# Reading the interface of a minibinder against a phage protein

The starting design is an 87-residue helical minibinder that rests its first two helices against a helix and adjoining loop of its target, a phage protein. All structures and outcomes here are computed, not measured.

Target: MDYGDSVQKVLLRKIRKAEQDLVQLKLDYCRFVFGLTHRARVVSAGVTYVVSSVDVESMANTDDGEFTRPVITGLPADQAGSNAVVLGTDWTLEKTATAIK

Starting binder: SREEVERFERIAEAALRAYEEGGEEDAEEDLNFLVRVLEYAGDEELIEEAIRAAVRVASRSPSFLRLFRRRLSKYRDIVERAIRALQ

Modelled complex:
């Protein structure tokens, strides 16, 4: 006879949920703090890319309790069908033409 | 803070750009994120300032503003006040 979930099974489920939530929070941090929104555009070595992935595991804590810039992967903005390129952390957010108000 | 209001404005600009390039479905991810970070803010003054900045951006496109109003229905009173202030 099978009674409900075992304590082990409940704990595994909670751990997996916490891990998923942490990844989501780190992605939200990157989107808010570093501007890595959906299909964000960045510049690396003079070339513009559309961000395709953000490696949240690459983020390290700073002395002031924040996080370092993540390693990201981008697709060249002007080359349809190109392979994704790992950009490391040496990228900058492409600024829009909108004036700061 | 002013820096944080500018970050909210940037999210709205990204959502509008996604809308112009790929329509409502592309914009929804950025709008869902906007709602999520408004929930993180917790401070009513910051929420109101952020929404005012976002509405200024969304007002550039009447069709996007309609989507924006729908997706931010949790903040309807603040959104409607911000829209009135622009008119």
């Amino acid at each position: 006879m099978d009674y409900g979930d075992s304590v082990q099974k409940v704990l595994l489920r909670k751990i997996r949920k916490a891990e998923q939530d942490l990844v989501q929070l780190k992605l939200d941090y990157c989107r808010f703090v570093f501007g890595l929104t959906h299909r964000a555009r960045v510049v690396s070595a003079g070339v513009t890319y559309v961000v395709s992935s953000v490696d949240v595991e690459s983020m390290a804590n700073t002395d002031d309790g924040e996080f370092t810039r993540p390693v990201i992967t981008g697709l060249p903005a002007d080359q349809a069908g190109s392979n994704a390129v790992v950009l490391g952390t040496d990228w900058t957010l492409e600024k829009t033409a909108t004036a700061i108000k | 803070s002013r820096e944080e209001v500018e970050r909210f404005e940037r999210i709205a600009e990204a959502a509008l750009r996604a809308y112009e390039e790929g329509g409502e479905e592309d914009a929804e991810e950025d709008l869902n994120f906007l709602v999520r970070v408004l929930e993180y803010a917790g401070d009513e003054e910051l929420i109101e300032e952020a929404i005012r900045a976002a509405v200024r951006v969304a007002s550039r496109s009447p069709s996007f503003l309609r989507l924006f109003r729908r997706r931010l229905s949790k903040y309807r009173d603040i959104v409607e006040r911000a829209i009135r202030a622009l008119q």

Binder Glu4, Arg7, Phe8, Ile11, Phe33 and Val37 gather around target Phe32. Binder Asp26, Glu29 and Asp30 face the target loop carrying His38 and Arg39, while binder Arg36 and Tyr40 engage target Asp28. Every substitution below is in the binder, and the incumbent is the best design so far.

## The loop edge and the surroundings of target Phe32

The predicted effect of Glu4→Pro, Asp26→Glu and Ala50→Met on binding is favorable. The longer Glu26 keeps the salt bridge to target Arg39 and adds a hydrogen bond to target His38. Pro4 and Met50 only graze target Phe32, which loses its contacts with binder Phe8 and Arg10. The acid's extra reach may explain the gain, though it is not isolated. All three substitutions carry forward.

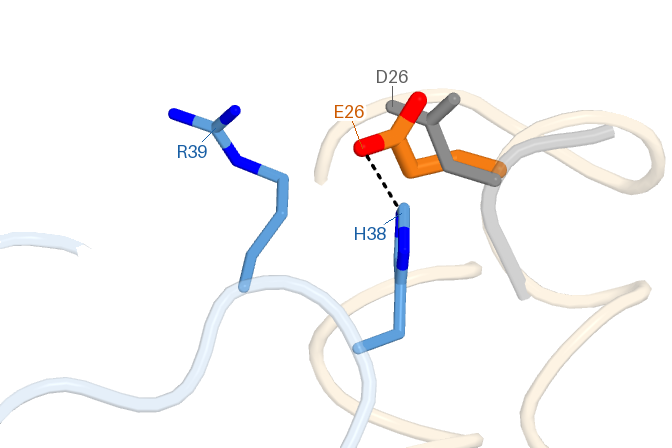
Asp26→Glu beside target His38 and Arg39, with the old side chain gray, the new one orange and target residues blue. The close-ups each come from a single predicted structure, whose polar contacts are dashed; a bond that most other predictions lack is treated as absent in the text.

Following Pro4→Phe and Arg7→Tyr, the target is expected to be bound far worse than by the incumbent. Phe4 finds no lasting partner, and Tyr7 keeps target Phe32 but trades target Val33 for Thr98 and Ile100. The binder shifts, and its Glu29 and Asp30 lose their hydrogen bonds to target His38.

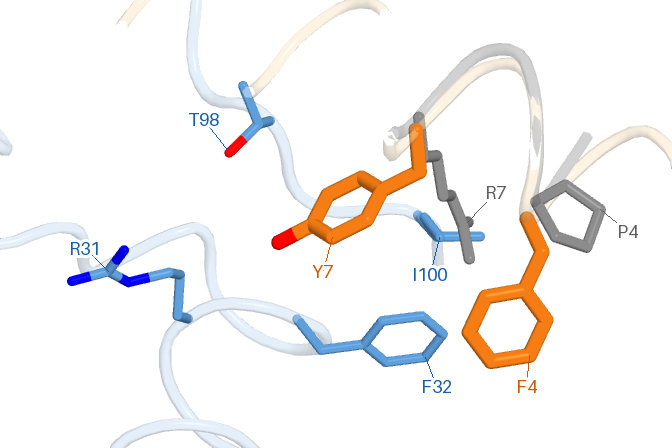
Arg7→Tyr and Pro4→Phe near target Arg31, Phe32, Thr98 and Ile100, with the old binder overlaid on the new pose.

In the Ile11→Tyr and Phe33→Leu design, the modelled interaction is greatly weakened. Both original residues lie against target Phe32, and the variant cannot be placed reliably. Tyrosine may be too bulky at position 11, but that is an inference.

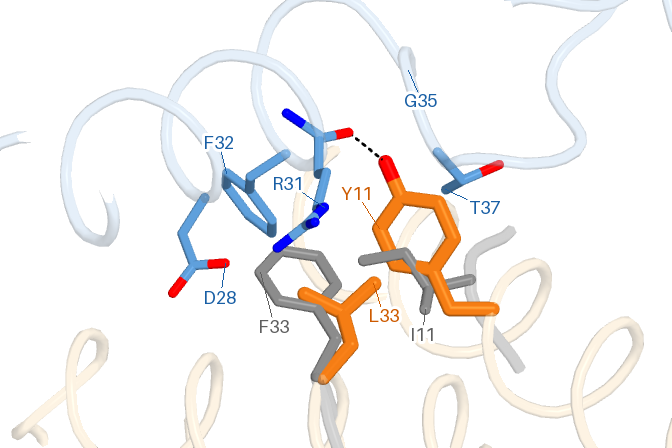
Phe33→Leu and Ile11→Tyr with target Asp28, Arg31, Phe32, Gly35 and Thr37.

Arg7→Pro with Val37→Pro seems to hurt predicted binding badly. Both replaced side chains touch target Phe32, and no dependable complex emerges without them. Proline lacks a backbone amide hydrogen, so it plausibly disrupts both contact helices.

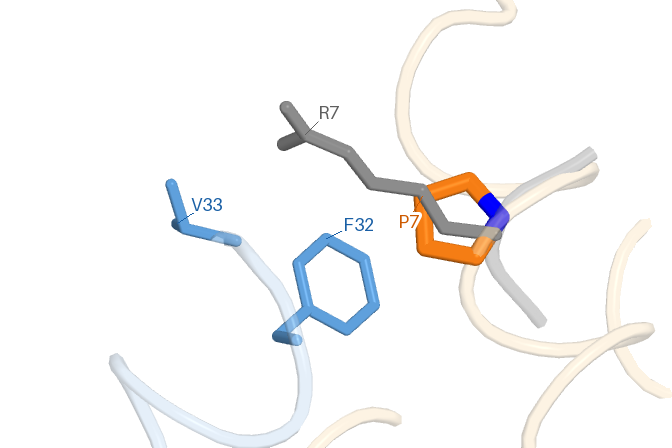
Arg7→Pro next to target Phe32 and Val33.

Modelled with the target, the Arg17→Met, Glu29→Leu and Val37→Ser design is seemingly a much weaker binder. Leu29 still leans on target His38 but cannot supply glutamate's hydrogen bond to it or the salt bridge to target Arg31. Ser37 offers target Phe32 less nonpolar surface, and position 17 stays unengaged.

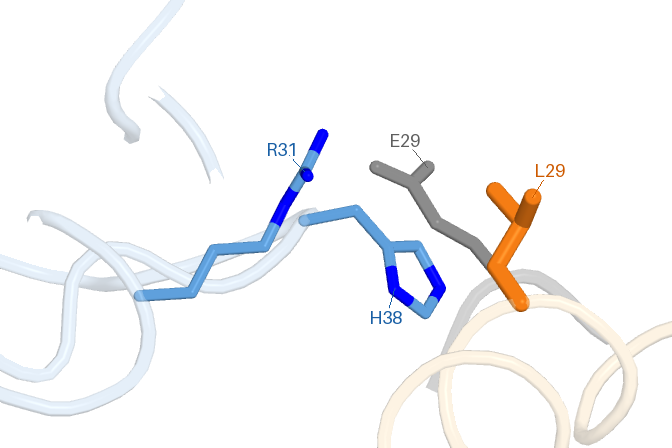
Glu29→Leu with target Arg31 and His38.

The computed effect of Glu13→Asp and Val37→Tyr on binding is strongly detrimental. In the incumbent, Glu13 merely brushes target Ile100, whereas Val37 sits against target Phe32. Crowding by tyrosine is the likelier cause, though the new placement is too uncertain to tell.

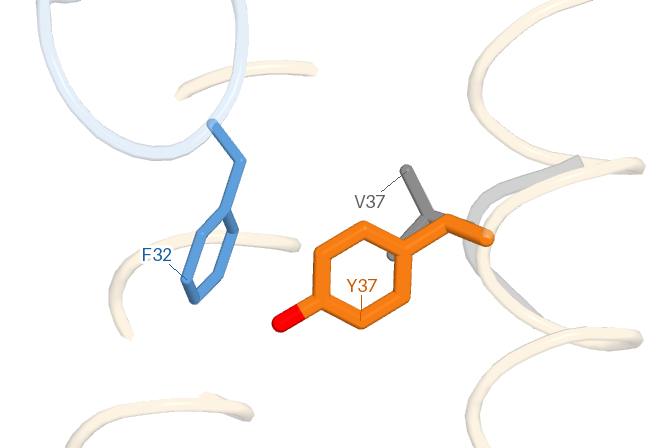
Val37→Tyr beside target Phe32.

After Arg7→Trp and Glu26→Gln, the target is predicted to be held far less well than by the incumbent. No convincing arrangement is found. Neutral glutamine cannot reproduce the salt bridge to target Arg39, and rigid tryptophan may fit poorly where arginine drapes over target Phe32 and Val33.

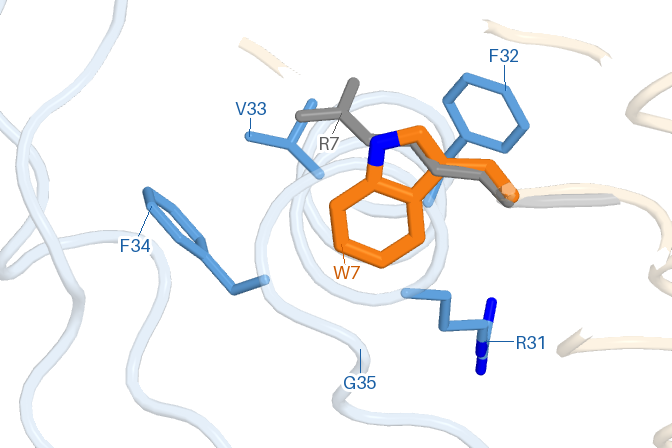
Arg7→Trp near target Arg31 through Gly35, with the variant overlaid on the earlier design's pose.

## Along the target helix, from Asp28 to the loop

With Asp30→Tyr and Arg36→Asp, the predicted interaction is sharply weakened. Tyr30 retains a hydrogen bond to the backbone of target His38, but position 36 goes from pairing with target Asp28 to confronting it with another negative charge, a likely penalty. The binder moves, and its Glu29 loses the salt bridge to target Arg31.

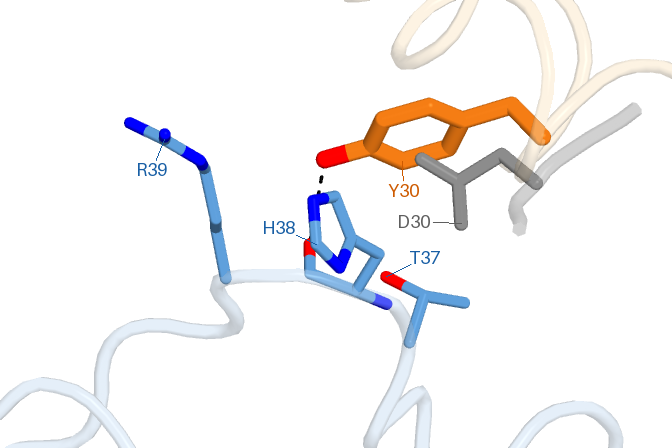
Asp30→Tyr with target Thr37, His38 and Arg39.

Arg7→Ile plus Val37→Trp appears to cost a great deal of modelled binding. Both new residues touch target Phe32, but position 7 lets go of target Val33. Despite new contacts from binder Ala14 and Asp30, binder Ile11 comes off target Phe32 and Tyr40 stops packing against target Asp28, perhaps to accommodate the large indole.

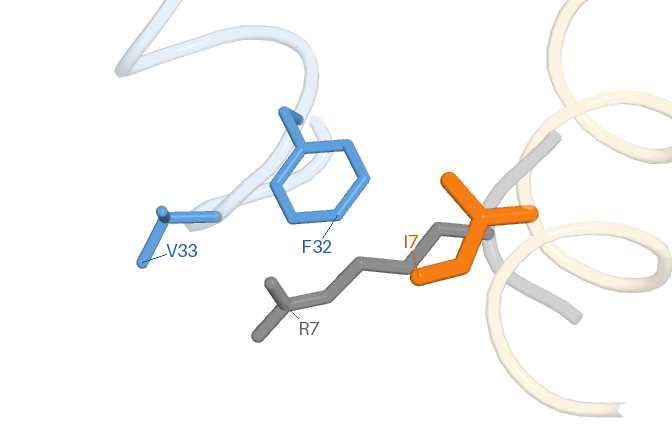
Arg7→Ile beside target Phe32 and Val33.

In the modelled complex, the Arg17→Gln and Phe33→Gln design looks like a far weaker binder. Position 17 has no steady partner either way. Gln33 keeps target Asp28 and Arg31 but loses Phe32, and binder Glu29 leaves target His38. This suggests that position 33 prefers a nonpolar side chain.

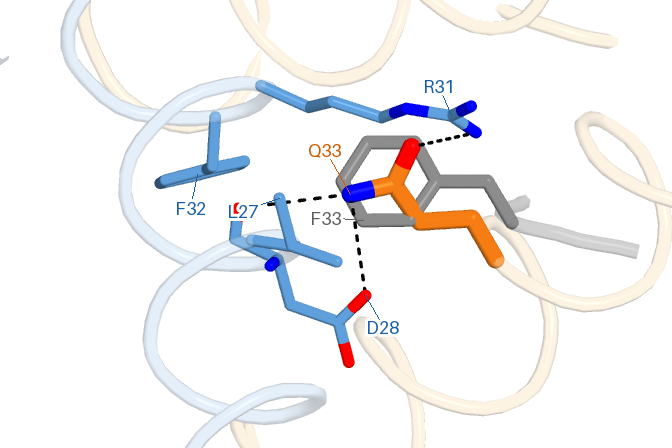
Phe33→Gln among target Leu27, Asp28, Arg31 and Phe32.

Glu3→Arg and Phe33→Ile have a favorable effect on predicted binding. Position 3 stays off the target, and Ile33 keeps only target Arg31, giving up Asp28 and Phe32. Meanwhile, binder Arg10 gains hydrogen bonds to the target backbone at Phe32 and Val33 and rests on target Leu93. A smaller hydrophobic residue may let helix 1 settle better. This design becomes the incumbent.

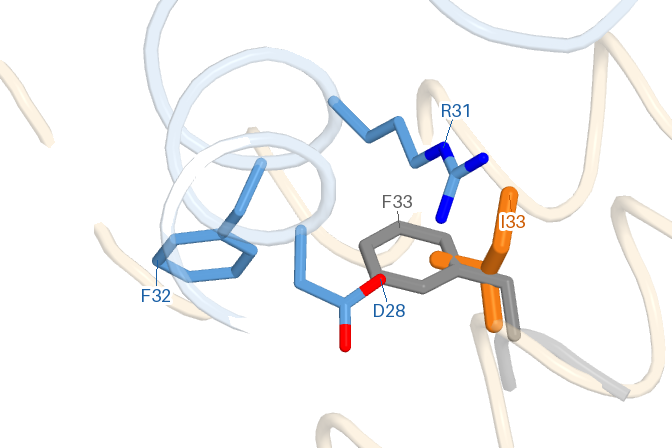
Phe33→Ile with target Asp28, Arg31 and Phe32.

Following Glu13→Leu, Ile33→Val and Arg36→Ile, binding is expected to be worse than the incumbent's. Leu13 is unengaged, and Val33 still meets target Arg31. The clearer change is at target Asp28: Ile36 hardly reaches it, the salt bridge is gone, and binder Tyr40 loses both its hydrogen bond and its packing there.

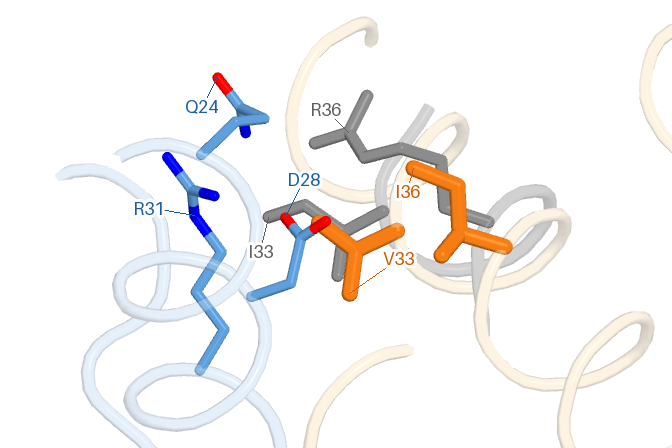
Arg36→Ile and Ile33→Val near target Gln24, Asp28 and Arg31.

In the Asp30→Ser and Arg36→Pro design, the computed interaction is severely weakened. The original residues hold target His38 and Asp28, respectively, and the variant has no trustworthy pose. Proline removes the positive charge and may also bend helix 2.

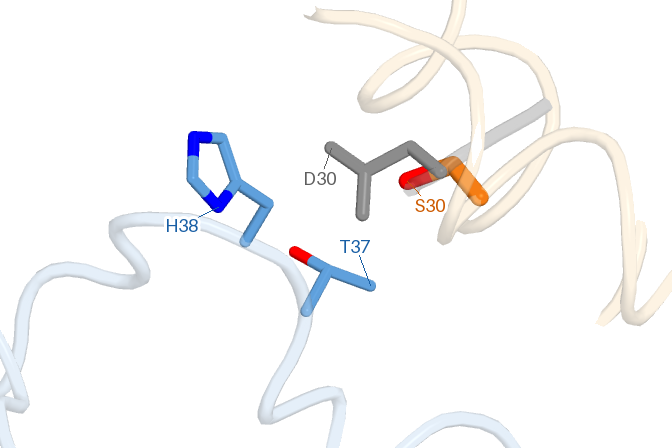
Asp30→Ser beside target Thr37 and His38.

Ile33→Val with Ser63→Ala seems to help predicted binding. Valine contacts target Arg31 as isoleucine does, and position 63, in helix 4, has no steady target contact, so the contacts do not explain the gain. Both carry forward. The result hints that the earlier Val33 design suffers from its other substitutions, probably Arg36→Ile.

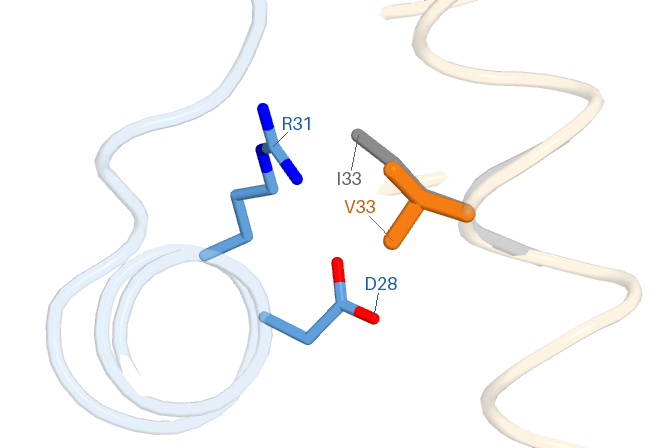
Ile33→Val with target Asp28 and Arg31.

## The target loop at Thr37 and His38

The Glu26→Ala, Glu29→Ile and Asp30→Leu design is modelled as a much weaker binder. It strips out the acidic patch that hydrogen-bonds to target His38 and pairs with target Arg31 and Arg39. Nonpolar side chains can do neither, which probably explains why no reliable complex results.

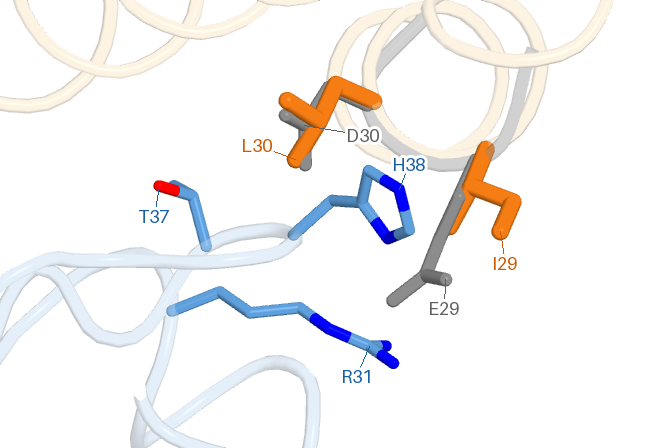
Glu29→Ile and Asp30→Leu near target Arg31, Thr37 and His38, with the variant overlaid on the earlier design's pose.

The predicted effect of Ile11→Leu and Asp30→Val on binding is detrimental. Leu11 keeps target Phe32 but exchanges target Thr37 for Arg31. Val30 loses aspartate's hold on target Thr37 and His38. Binder Glu26 also releases His38, and binder Glu29 loses its salt bridge, suggesting that Asp30 helps position its neighbours.

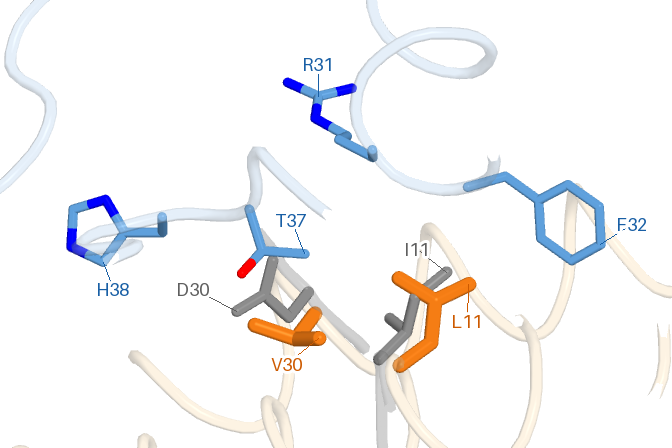
Ile11→Leu and Asp30→Val with target Arg31, Phe32, Thr37 and His38.

## The whole interface

The best design overall carries Glu3→Arg, Glu4→Pro, Asp26→Glu, Phe33→Val, Ala50→Met and Ser63→Ala. It is predicted to bind far better than the start, with a confidently modelled interface.

Final binder: SRRPVERFERIAEAALRAYEEGGEEEAEEDLNVLVRVLEYAGDEELIEEMIRAAVRVASRSPAFLRLFRRRLSKYRDIVERAIRALQ

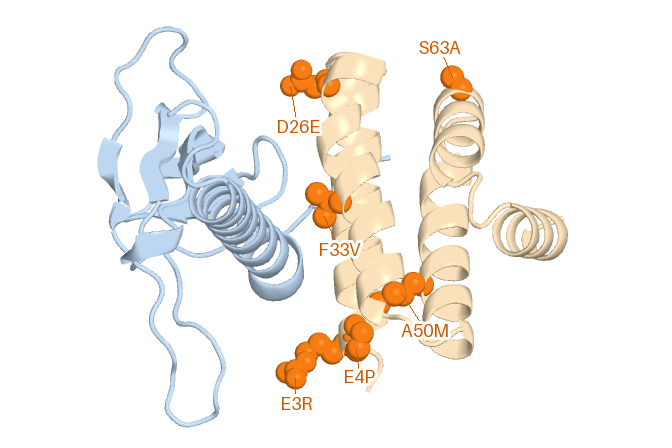
The final complex, with the target pale blue, the binder pale orange and side chains that differ from the start as orange spheres.

The predictions favor a compact nonpolar surround for target Phe32, built from binder Ile11, Val37, Met50 and the long side chain of Arg7, with binder Arg10 hydrogen-bonding to the target backbone. At binder position 33, against target Arg31, they favor a β-branched hydrophobic residue such as valine or isoleucine.

On either side, they favor complementary polar groups: binder Glu26, Glu29 and Asp30 for target Arg31, His38 and Arg39, and binder Arg36 and Tyr40 for target Asp28.

They disfavor removing those charges, placing aromatics at binder positions 7, 11 or 37, making position 33 polar, or putting proline at 7, 36 or 37, although proline is tolerated at 4. Because the substitutions always come in groups, each single-position preference remains an inference.